# Nanobody substitutions against an EthD domain-containing protein

The target was an EthD domain-containing protein from Solirubrobacterales.

Target sequence: MGTRKLYLVFSKPPDRVSDDEYQRWYDVHARENIQSPGFVSARRFAITPSRGDDAPLSHLALYEYEDEQQVWRDDLDRRIGLGMIQLPEWFREITFQSWDCSALSDRIDP

Starting nanobody, numbered sequentially along the chain: DVQLQESGGGLVQAGGSLRLSCAASGSTLNIVKRGWWRQAPGKEREFVARIDYLHNPELADSVKGRFTISIDSAENTLALQMNRLKPEDTAVYYCFARQAGDYWGQGTQVTVSS

Predicted starting complex, target first:
Amino acid sequence: MGTRKLYLVFSKPPDRVSDDEYQRWYDVHARENIQSPGFVSARRFAITPSRGDDAPLSHLALYEYEDEQQVWRDDLDRRIGLGMIQLPEWFREITFQSWDCSALSDRIDP
Amino acid sequence: DVQLQESGGGLVQAGGSLRLSCAASGSTLNIVKRGWWRQAPGKEREFVARIDYLHNPELADSVKGRFTISIDSAENTLALQMNRLKPEDTAVYYCFARQAGDYWGQGTQVTVSS
């Protein structure tokens, strides 16, 4: 049984891309990404400020995976390089920030 | 196919700065990594810096704190800002891009005099 890990990808689309267009592309993108070995699931979230400050990045893609990160990263890089992942022409204008997380506890239920 | 054109090399005194640029053209949307390698006379080509498609940089230990790698998406141009240059930084600097395979520029000479 592999250790559960998270890959968190925060992002903001360029101003010229509507939230609707961005979400439609990203929904496909997340489904394509998780085809690499090791991924368990993906879920997308909109980010809202909790205390009145604007969030600098407005979108989160949360990926759960097991096994070593390098396994899915190598496969995903290969698929991107071969043109197997749908990338919009404005892809390089997206602002990204990503983090890898390892669990410090088992899931805590109410 | 990707074509890479380097510019910005030259002669500079130790302690000085240079900024290298690498313009990419062709089918560049699927480039997963871009970067810089260098080769001094009589030595093997060595890694300097790279940036991935999410713009996360990685620099060789020998240049951390002195060099900065960046990309201008609008101009599709990779840059290497080189500060506090040392004679040991003298080399031909090669731009590279990885897609399905690796693509290299022709190199630009950087010479750091004492």

All structures and effects described here were predicted by computation and assessed at the binding interface; none was measured.

## Asn30 to Met, Ile31 to Trp, Val32 to Lys and Ala100 to Asn

The starting nanobody was the first template, the design on which substitutions were made. In its CDR1, Asn30 hydrogen-bonded to the backbone of target Ile80, Val32 rested against target Asp77 and Ile80, and Ile31 had no steady partner. Ala100, in CDR3, shared a backbone hydrogen bond with target Gly81.

Replacing all four was strongly disfavored by the calculation. No reliable binding geometry emerged, so no single substitution could be blamed, although methionine cannot reproduce the hydrogen bonding of an asparagine amide.

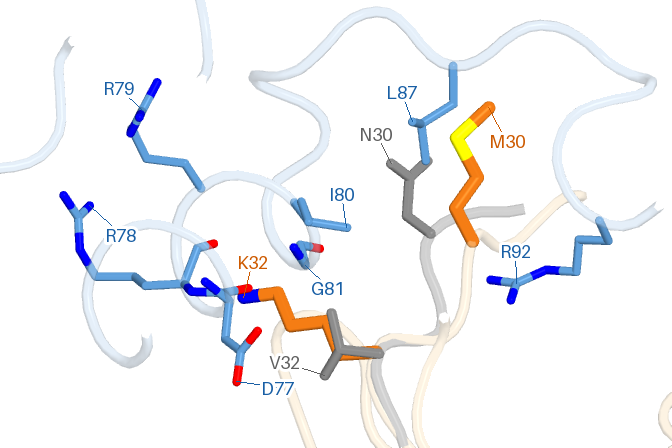
Asn30 to Met and Val32 to Lys, overlaid on the template pose near target Asp77, Ile80 and Gly81, with old side chains gray, new ones orange and target residues blue. In every panel, a dashed line is a polar contact in that particular model; a bond that most other predictions lack is treated as absent in the text.

## Tyr53 to Arg and Gly101 to Arg

This step placed arginines at Tyr53 in CDR2, whose ring lay against target Ile80 and Phe91, and at Gly101 in CDR3, which had no consistent contact. Predicted affinity was far lower. The complex could not be modelled with confidence, and either the missing ring or the added positive charge may have been responsible.

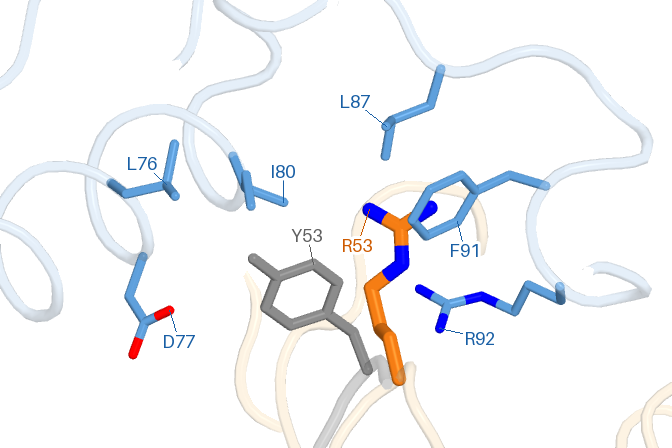
Tyr53 to Arg, overlaid on the template pose beside target Asp77, Ile80, Phe91 and Arg92.

## Leu29 to Ile and Gln99 to Glu

The binder's Leu29 (CDR1) leaned on target Leu87, and its Gln99 (CDR3) on target Gly81. With isoleucine and glutamate in their places, computed binding went down.

Ile29 still reached Leu87, and it and Tyr53 gained backbone hydrogen bonds to target Arg92, while Glu99 only grazed Gly81. However, binder Asn30 lost its bond to target Ile80, and framework Ser73 let go of Arg92. These losses apparently outweighed the gains.

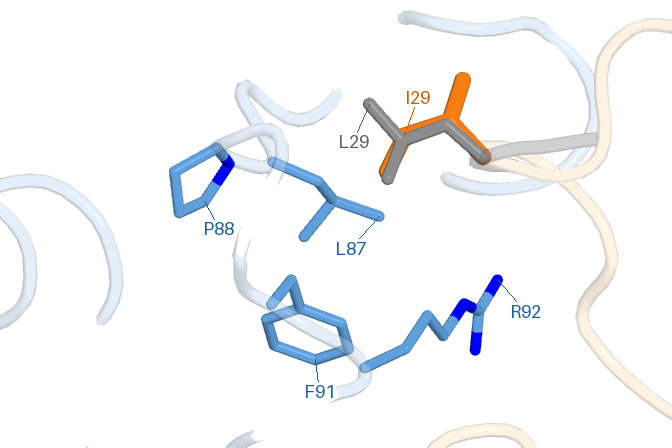
Leu29 to Ile, with target Leu87, Pro88, Phe91 and Arg92.

## Lys33 to Glu and Tyr53 to Thr

Lys33 in CDR1, which just brushed target Asp77, became glutamate, while Tyr53, the partner of target Ile80 and Phe91, became threonine. The pair was computed to be highly unfavorable and gave no dependable pose. Glutamate may have been repelled by Asp77, and threonine could cover little of the surface that the ring had occupied.

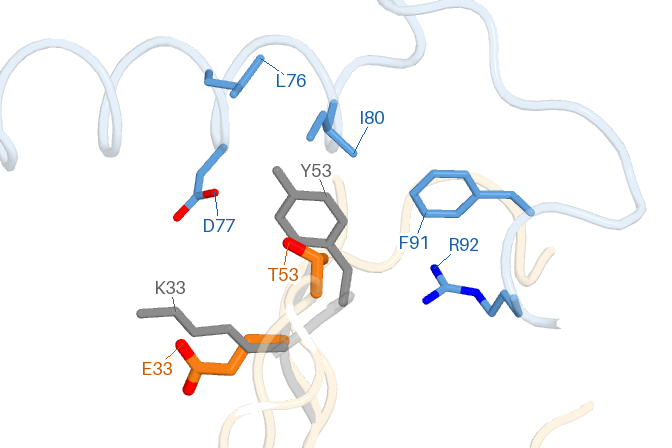
Tyr53 to Thr and Lys33 to Glu, overlaid on the template pose near target Asp77, Ile80 and Phe91.

## Tyr53 to Arg

Here the binder's tyrosine, lying against target Ile80 and Phe91, was the only residue exchanged. The substitution was expected to reduce affinity sharply, and the nanobody's placement was again uncertain. Arg53 alone was therefore enough to upset this template, perhaps because it added positive charge where binder Arg34 already stood close to target Arg92.

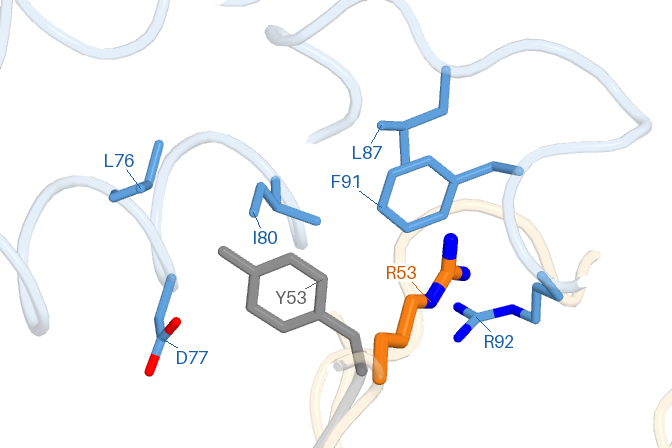
Tyr53 to Arg, superimposed on the template pose among target Leu76, Asp77, Ile80, Phe91 and Arg92.

## Thr28 to Glu, Tyr53 to Phe, Leu54 to Gln and Asn56 to Arg

Thr28 in CDR1 made a backbone hydrogen bond to target Arg92. In CDR2, Tyr53 met target Ile80 and Phe91, Leu54 sat against target Phe96, and Asn56 skimmed target Ser98.

Computed binding fell steeply when all four were replaced, leaving no trustworthy pose. Phenylalanine preserved the ring, so a polar glutamine beside Phe96 or the new charges were plausible causes, but none was isolated.

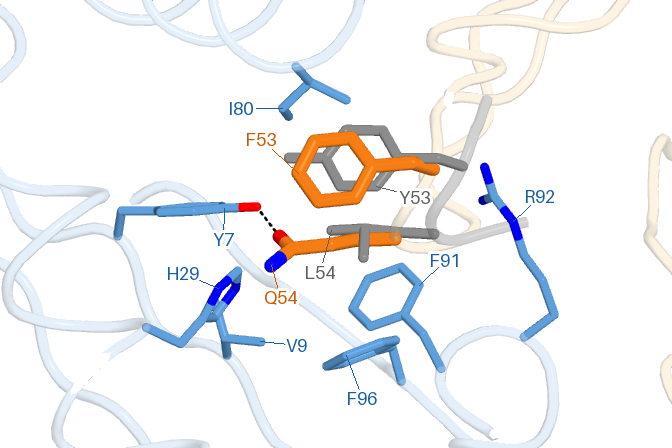
Tyr53 to Phe and Leu54 to Gln, with target Ile80, Phe91 and Phe96.

## Leu29 to Met, Val32 to Leu, Gln99 to Ser and Ala100 to Val

These substitutions involved CDR1, where Leu29 touched target Leu87 and Val32 touched target Asp77 and Ile80, and CDR3, where Gln99 and Ala100 engaged target Gly81. The calculation disfavored the set heavily and could not settle on an arrangement. Three of the changes kept a nonpolar character, suggesting that shape also mattered at these sites.

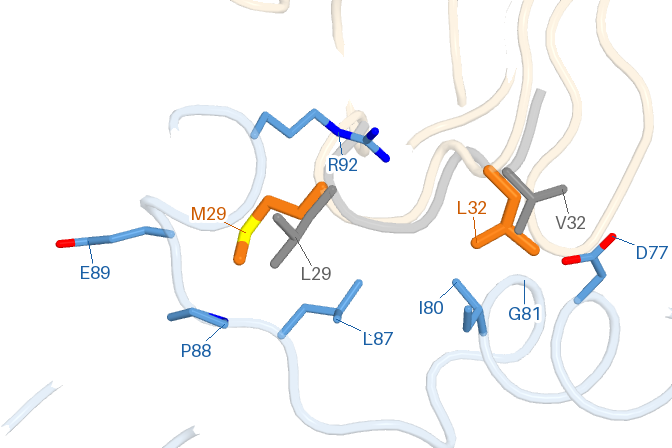
Val32 to Leu and Leu29 to Met, overlaid on the template pose near target Asp77, Ile80 and Leu87.

## Arg34 to Glu

Arg34 in CDR1 held its positive charge close to that of target Arg92. When it was changed to glutamate, predicted affinity was higher.

Glu34 formed a salt bridge with Arg92, and this replacement of repulsion by attraction was the likely source of the gain. Binder Leu29 also moved from target Leu87 to Glu89, and binder Ser73 shifted its packing from target Arg92 to Glu93. The variant became the template.

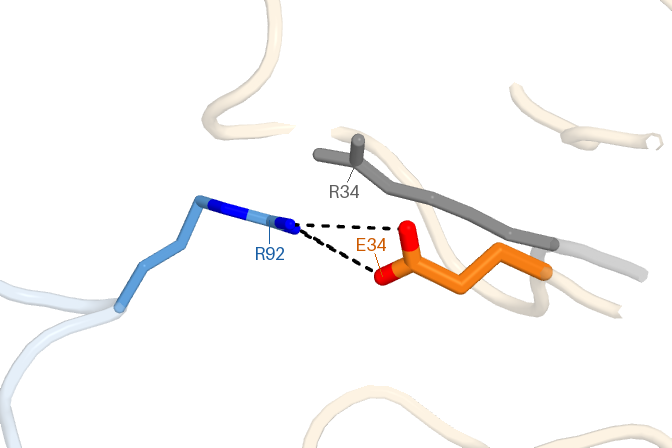
Arg34 to Glu, with target Arg92.

## Glu34 to Leu, Leu54 to Phe, His55 to Phe and Ala100 to Thr

In the template, Glu34 paired with target Arg92, Leu54 contacted target Phe96, His55 in CDR2 lay at the edge of target Arg92 and Ile94, and Ala100 bonded to the backbone of target Gly81. The four substitutions together were computed to be very unfavorable, and no credible pose was found. Leucine could not sustain the salt bridge, which probably contributed.

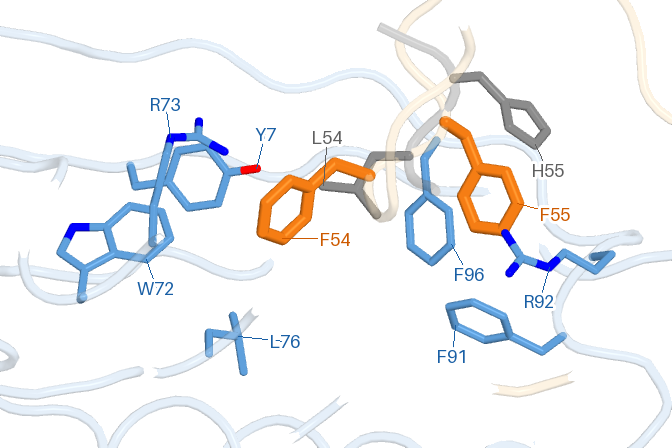
Leu54 to Phe and His55 to Phe, with target Phe91, Arg92 and Phe96.

## Tyr53 to Gln and Leu54 to Arg

Two CDR2 residues were made more polar: Tyr53, against target Ile80 and Phe91, and Leu54, against target Phe96. The change was expected to reduce affinity.

Both new side chains kept those partners, and Arg54 added a hydrogen bond to target His29. The contacts thus did not explain the decline, though burying polar groups against hydrophobic residues may have carried a cost.

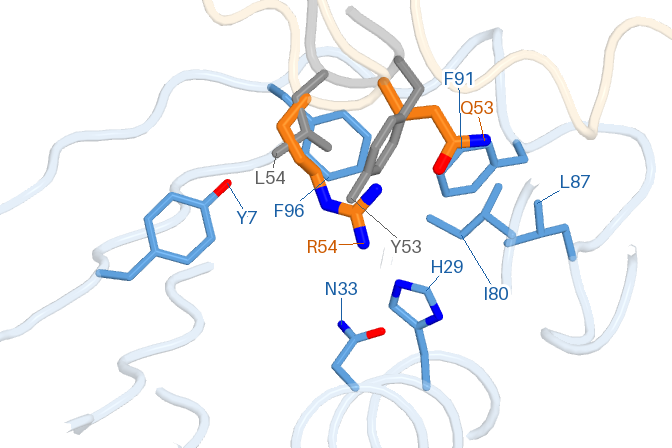
Leu54 to Arg and Tyr53 to Gln, with target His29, Ile80, Phe91 and Phe96.

## Val32 to Ala

This step shortened the binder's Val32, which rested on Asp77 and Ile80 of a target helix. Predicted affinity was much lower.

Ala32 still touched both, and binder Lys33 gained a salt bridge with Asp77. Yet binder Asn30 lost its hydrogen bond to Ile80, and Leu29 parted from target Glu89. Valine's branched side chain may have held CDR1 in position for these contacts.

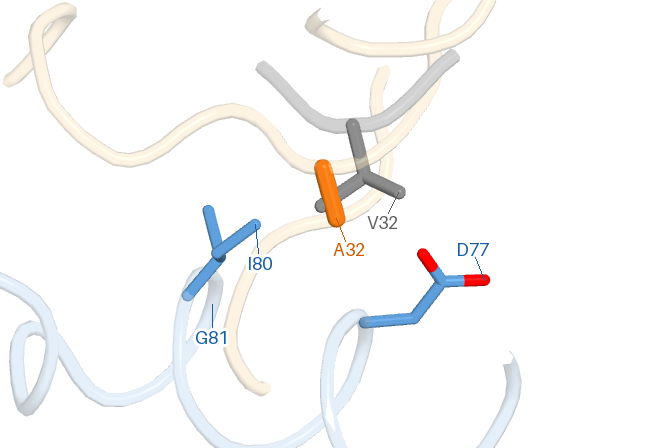
Val32 to Ala, with target Asp77, Ile80 and Gly81.

## Leu29 to Glu, Val32 to Thr, Leu54 to Ile and Ala100 to Gln

Before substitution, binder Leu29 met target Glu89, Val32 met Asp77 and Ile80, Leu54 met Phe96, and Ala100 bonded to Gly81. The combination was strongly disfavored by the calculation.

The nanobody shifted on the target. Glu29 lay against target Pro88 and Glu89, Thr32 retained only Ile80, Ile54 left Phe96, and Gln100 had no steady partner. Binder Asn30 traded target Ile80 and Gly81 for hydrogen bonds to Gln86 and Leu87, and binder Asn56 lost a hydrogen bond to target Ser98. The new contacts seemed a poor replacement for the original fit.

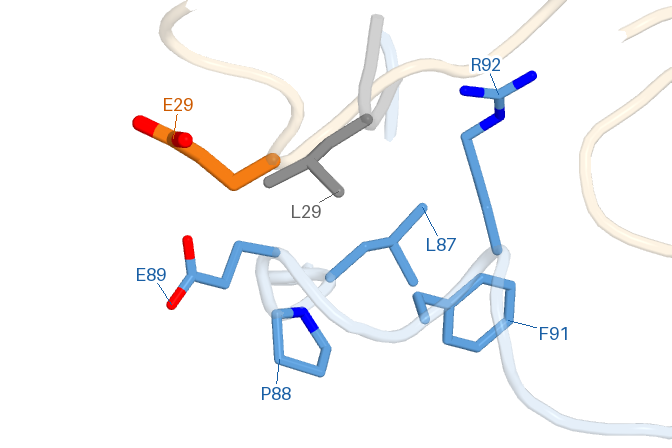
Leu29 to Glu, with target Leu87, Pro88 and Glu89.

## Leu29 to Tyr

The binder's Leu29, in contact with Glu89 in a target loop, was enlarged to tyrosine. Computed binding went down.

Tyr29 made only glancing contact with target Leu87. Binder Asn30 switched its hydrogen bond from target Ile80 to Gly81, and binder Ser73 detached from target Arg92 and Glu93. The ring probably fitted poorly and displaced its neighbors.

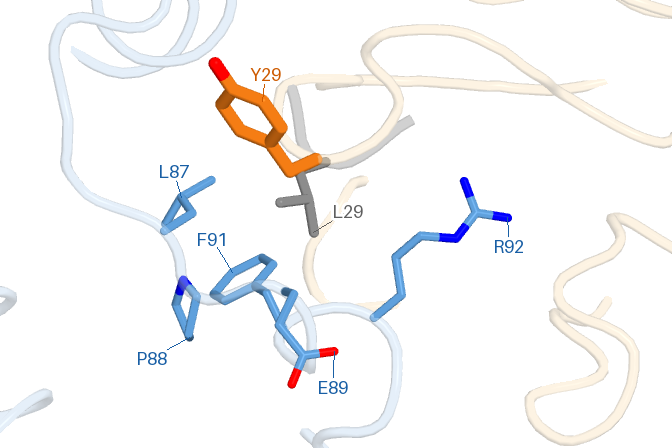
Leu29 to Tyr, with target Leu87, Glu89 and Arg92.

## Asp52 to Val and Tyr53 to Ala

In CDR2, Asp52 lay just within reach of target Arg73, and Tyr53 spanned target Ile80 and Phe91. Their replacement was expected to reduce affinity greatly.

Val52 found no stable partner, and Ala53 reached only Phe91. Some packing appeared elsewhere, but binder Asn30 and Asn56 lost their hydrogen bonds to target Ile80 and Ser98. Alanine was probably too small to span the site, although Val52 may have shared the blame.

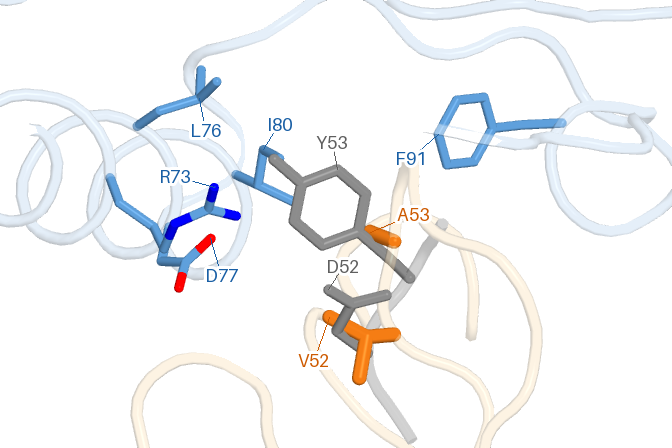
Tyr53 to Ala and Asp52 to Val, with target Arg73, Ile80 and Phe91.

## Thr28 to Val and Tyr53 to Arg

In this template, Thr28 only brushed target Arg92, while Tyr53 still lay on target Ile80 and Phe91. The two substitutions were favored by the calculation and were carried forward.

Val28 lay against Arg92 and hydrogen-bonded to it through the backbone. Arg53 kept contact with Ile80 and formed a salt bridge with target Asp77, although binder Leu29 and Ala100 lost their links to target Glu89 and Gly81. The contrast with Arg53 in the starting design suggested a dependence on context: Glu34 may have made the extra positive charge tolerable, but its role could not be separated from that of Val28.

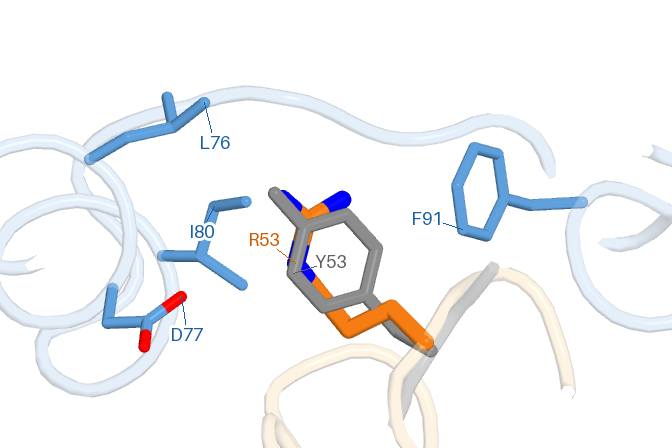
Tyr53 to Arg, with target Leu76, Asp77, Ile80 and Phe91.

## His55 to Trp, Arg98 to Lys, Gln99 to Leu and Asp102 to Glu

The binder's His55 was in marginal contact with target Arg92 and Ile94. In CDR3, Gln99 rested on target Gly81, whereas Arg98 and Asp102 had no regular partners. With all four replaced, computed binding went up, and this variant became the template.

Trp55 lay against Arg92 and hydrogen-bonded to the backbone of Ile94, as suits a broad ring bearing an NH donor. Leu99 scarcely reached Gly81, and Lys98 and Glu102 stayed unengaged, but binder Ala100 regained its bond to Gly81 and touched target Leu82. Tryptophan was a plausible contributor, though it was never tested alone.

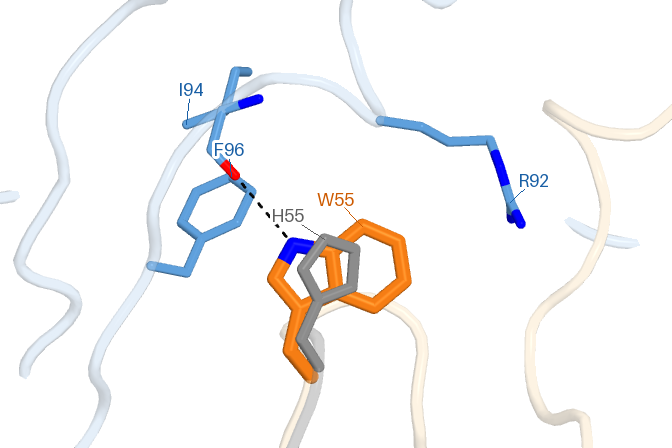
His55 to Trp, with target Arg92, Ile94 and Phe96.

## Leu54 to Trp

The binder's Leu54, seated against Phe96 on a target strand, was exchanged for tryptophan. This was computed to be highly unfavorable.

Trp54 lay instead against target Trp72, Arg73, Leu76 and Asp77, hydrogen-bonding to Asp77. Binder Trp55 lost its hold on target Arg92 and Ile94, and binder Asn30 no longer touched target Gly81. The ring was probably too large for the leucine's site and disturbed CDR2.

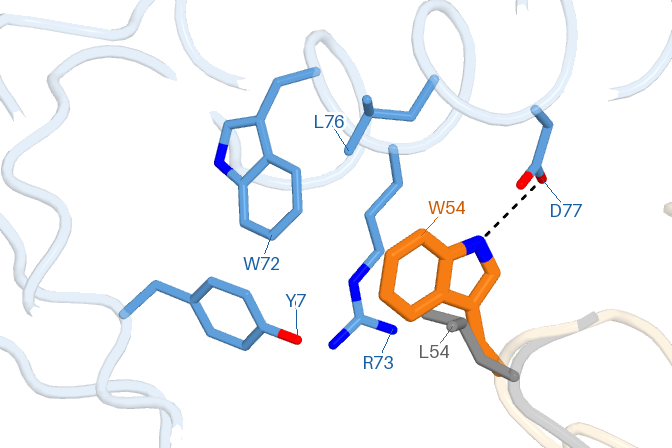
Leu54 to Trp, with the template overlaid on the new pose, near target Trp72, Arg73, Leu76 and Asp77.

## The resulting design and the target's preferences

The best design carried Val28, Glu34, Arg53, Trp55, Lys98, Leu99 and Glu102. Its interface was modelled with confidence, and its predicted affinity was far higher than that of the starting nanobody.

Final sequence: DVQLQESGGGLVQAGGSLRLSCAASGSVLNIVKEGWWRQAPGKEREFVARIDRLWNPELADSVKGRFTISIDSAENTLALQMNRLKPEDTAVYYCFAKLAGEYWGQGTQVTVSS

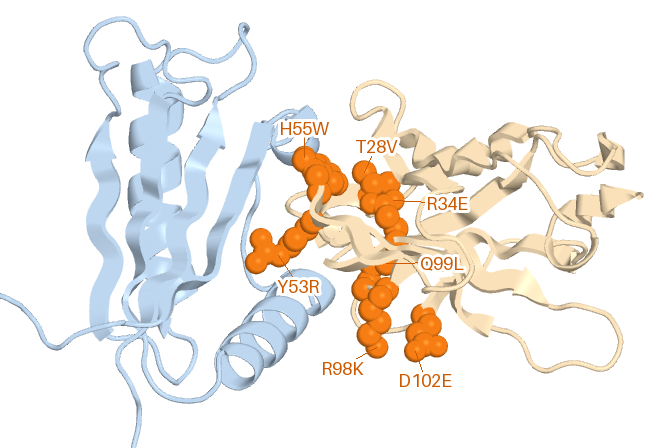
The whole final complex, with the target pale blue, the binder pale orange and side chains that differ from the start as orange spheres.

The predictions favored a binder that surrounded target Arg92. An acidic residue at binder position 34 had the clearest support, as the only gain traced to a single substitution. Nonpolar Val28 and Leu29, aromatic Trp55, and the polar framework residues Ser73 and Asn76 completed this site.

Along the target helix bearing Asp77 and Ile80, the calculations favored valine at binder position 32, a hydrogen-bonding asparagine at 30, and alanine at 100, whose backbone bonded to target Gly81. Arginine at 53 combined contact with target Leu76 and Ile80 and a salt bridge to Asp77, but was favored only alongside Glu34 and Val28. On the target strand, a medium-sized hydrophobic leucine at binder position 54 suited Phe96, with binder Asn56 bonding to target Ser98.

The predictions argued against a positive charge at binder position 34, a shortened side chain at 32, and large rings at 29 or 54. New contacts did not compensate in variants that lost the bond from binder Asn30 to target Ile80 or the hold of binder Trp55 on target Arg92 and Ile94.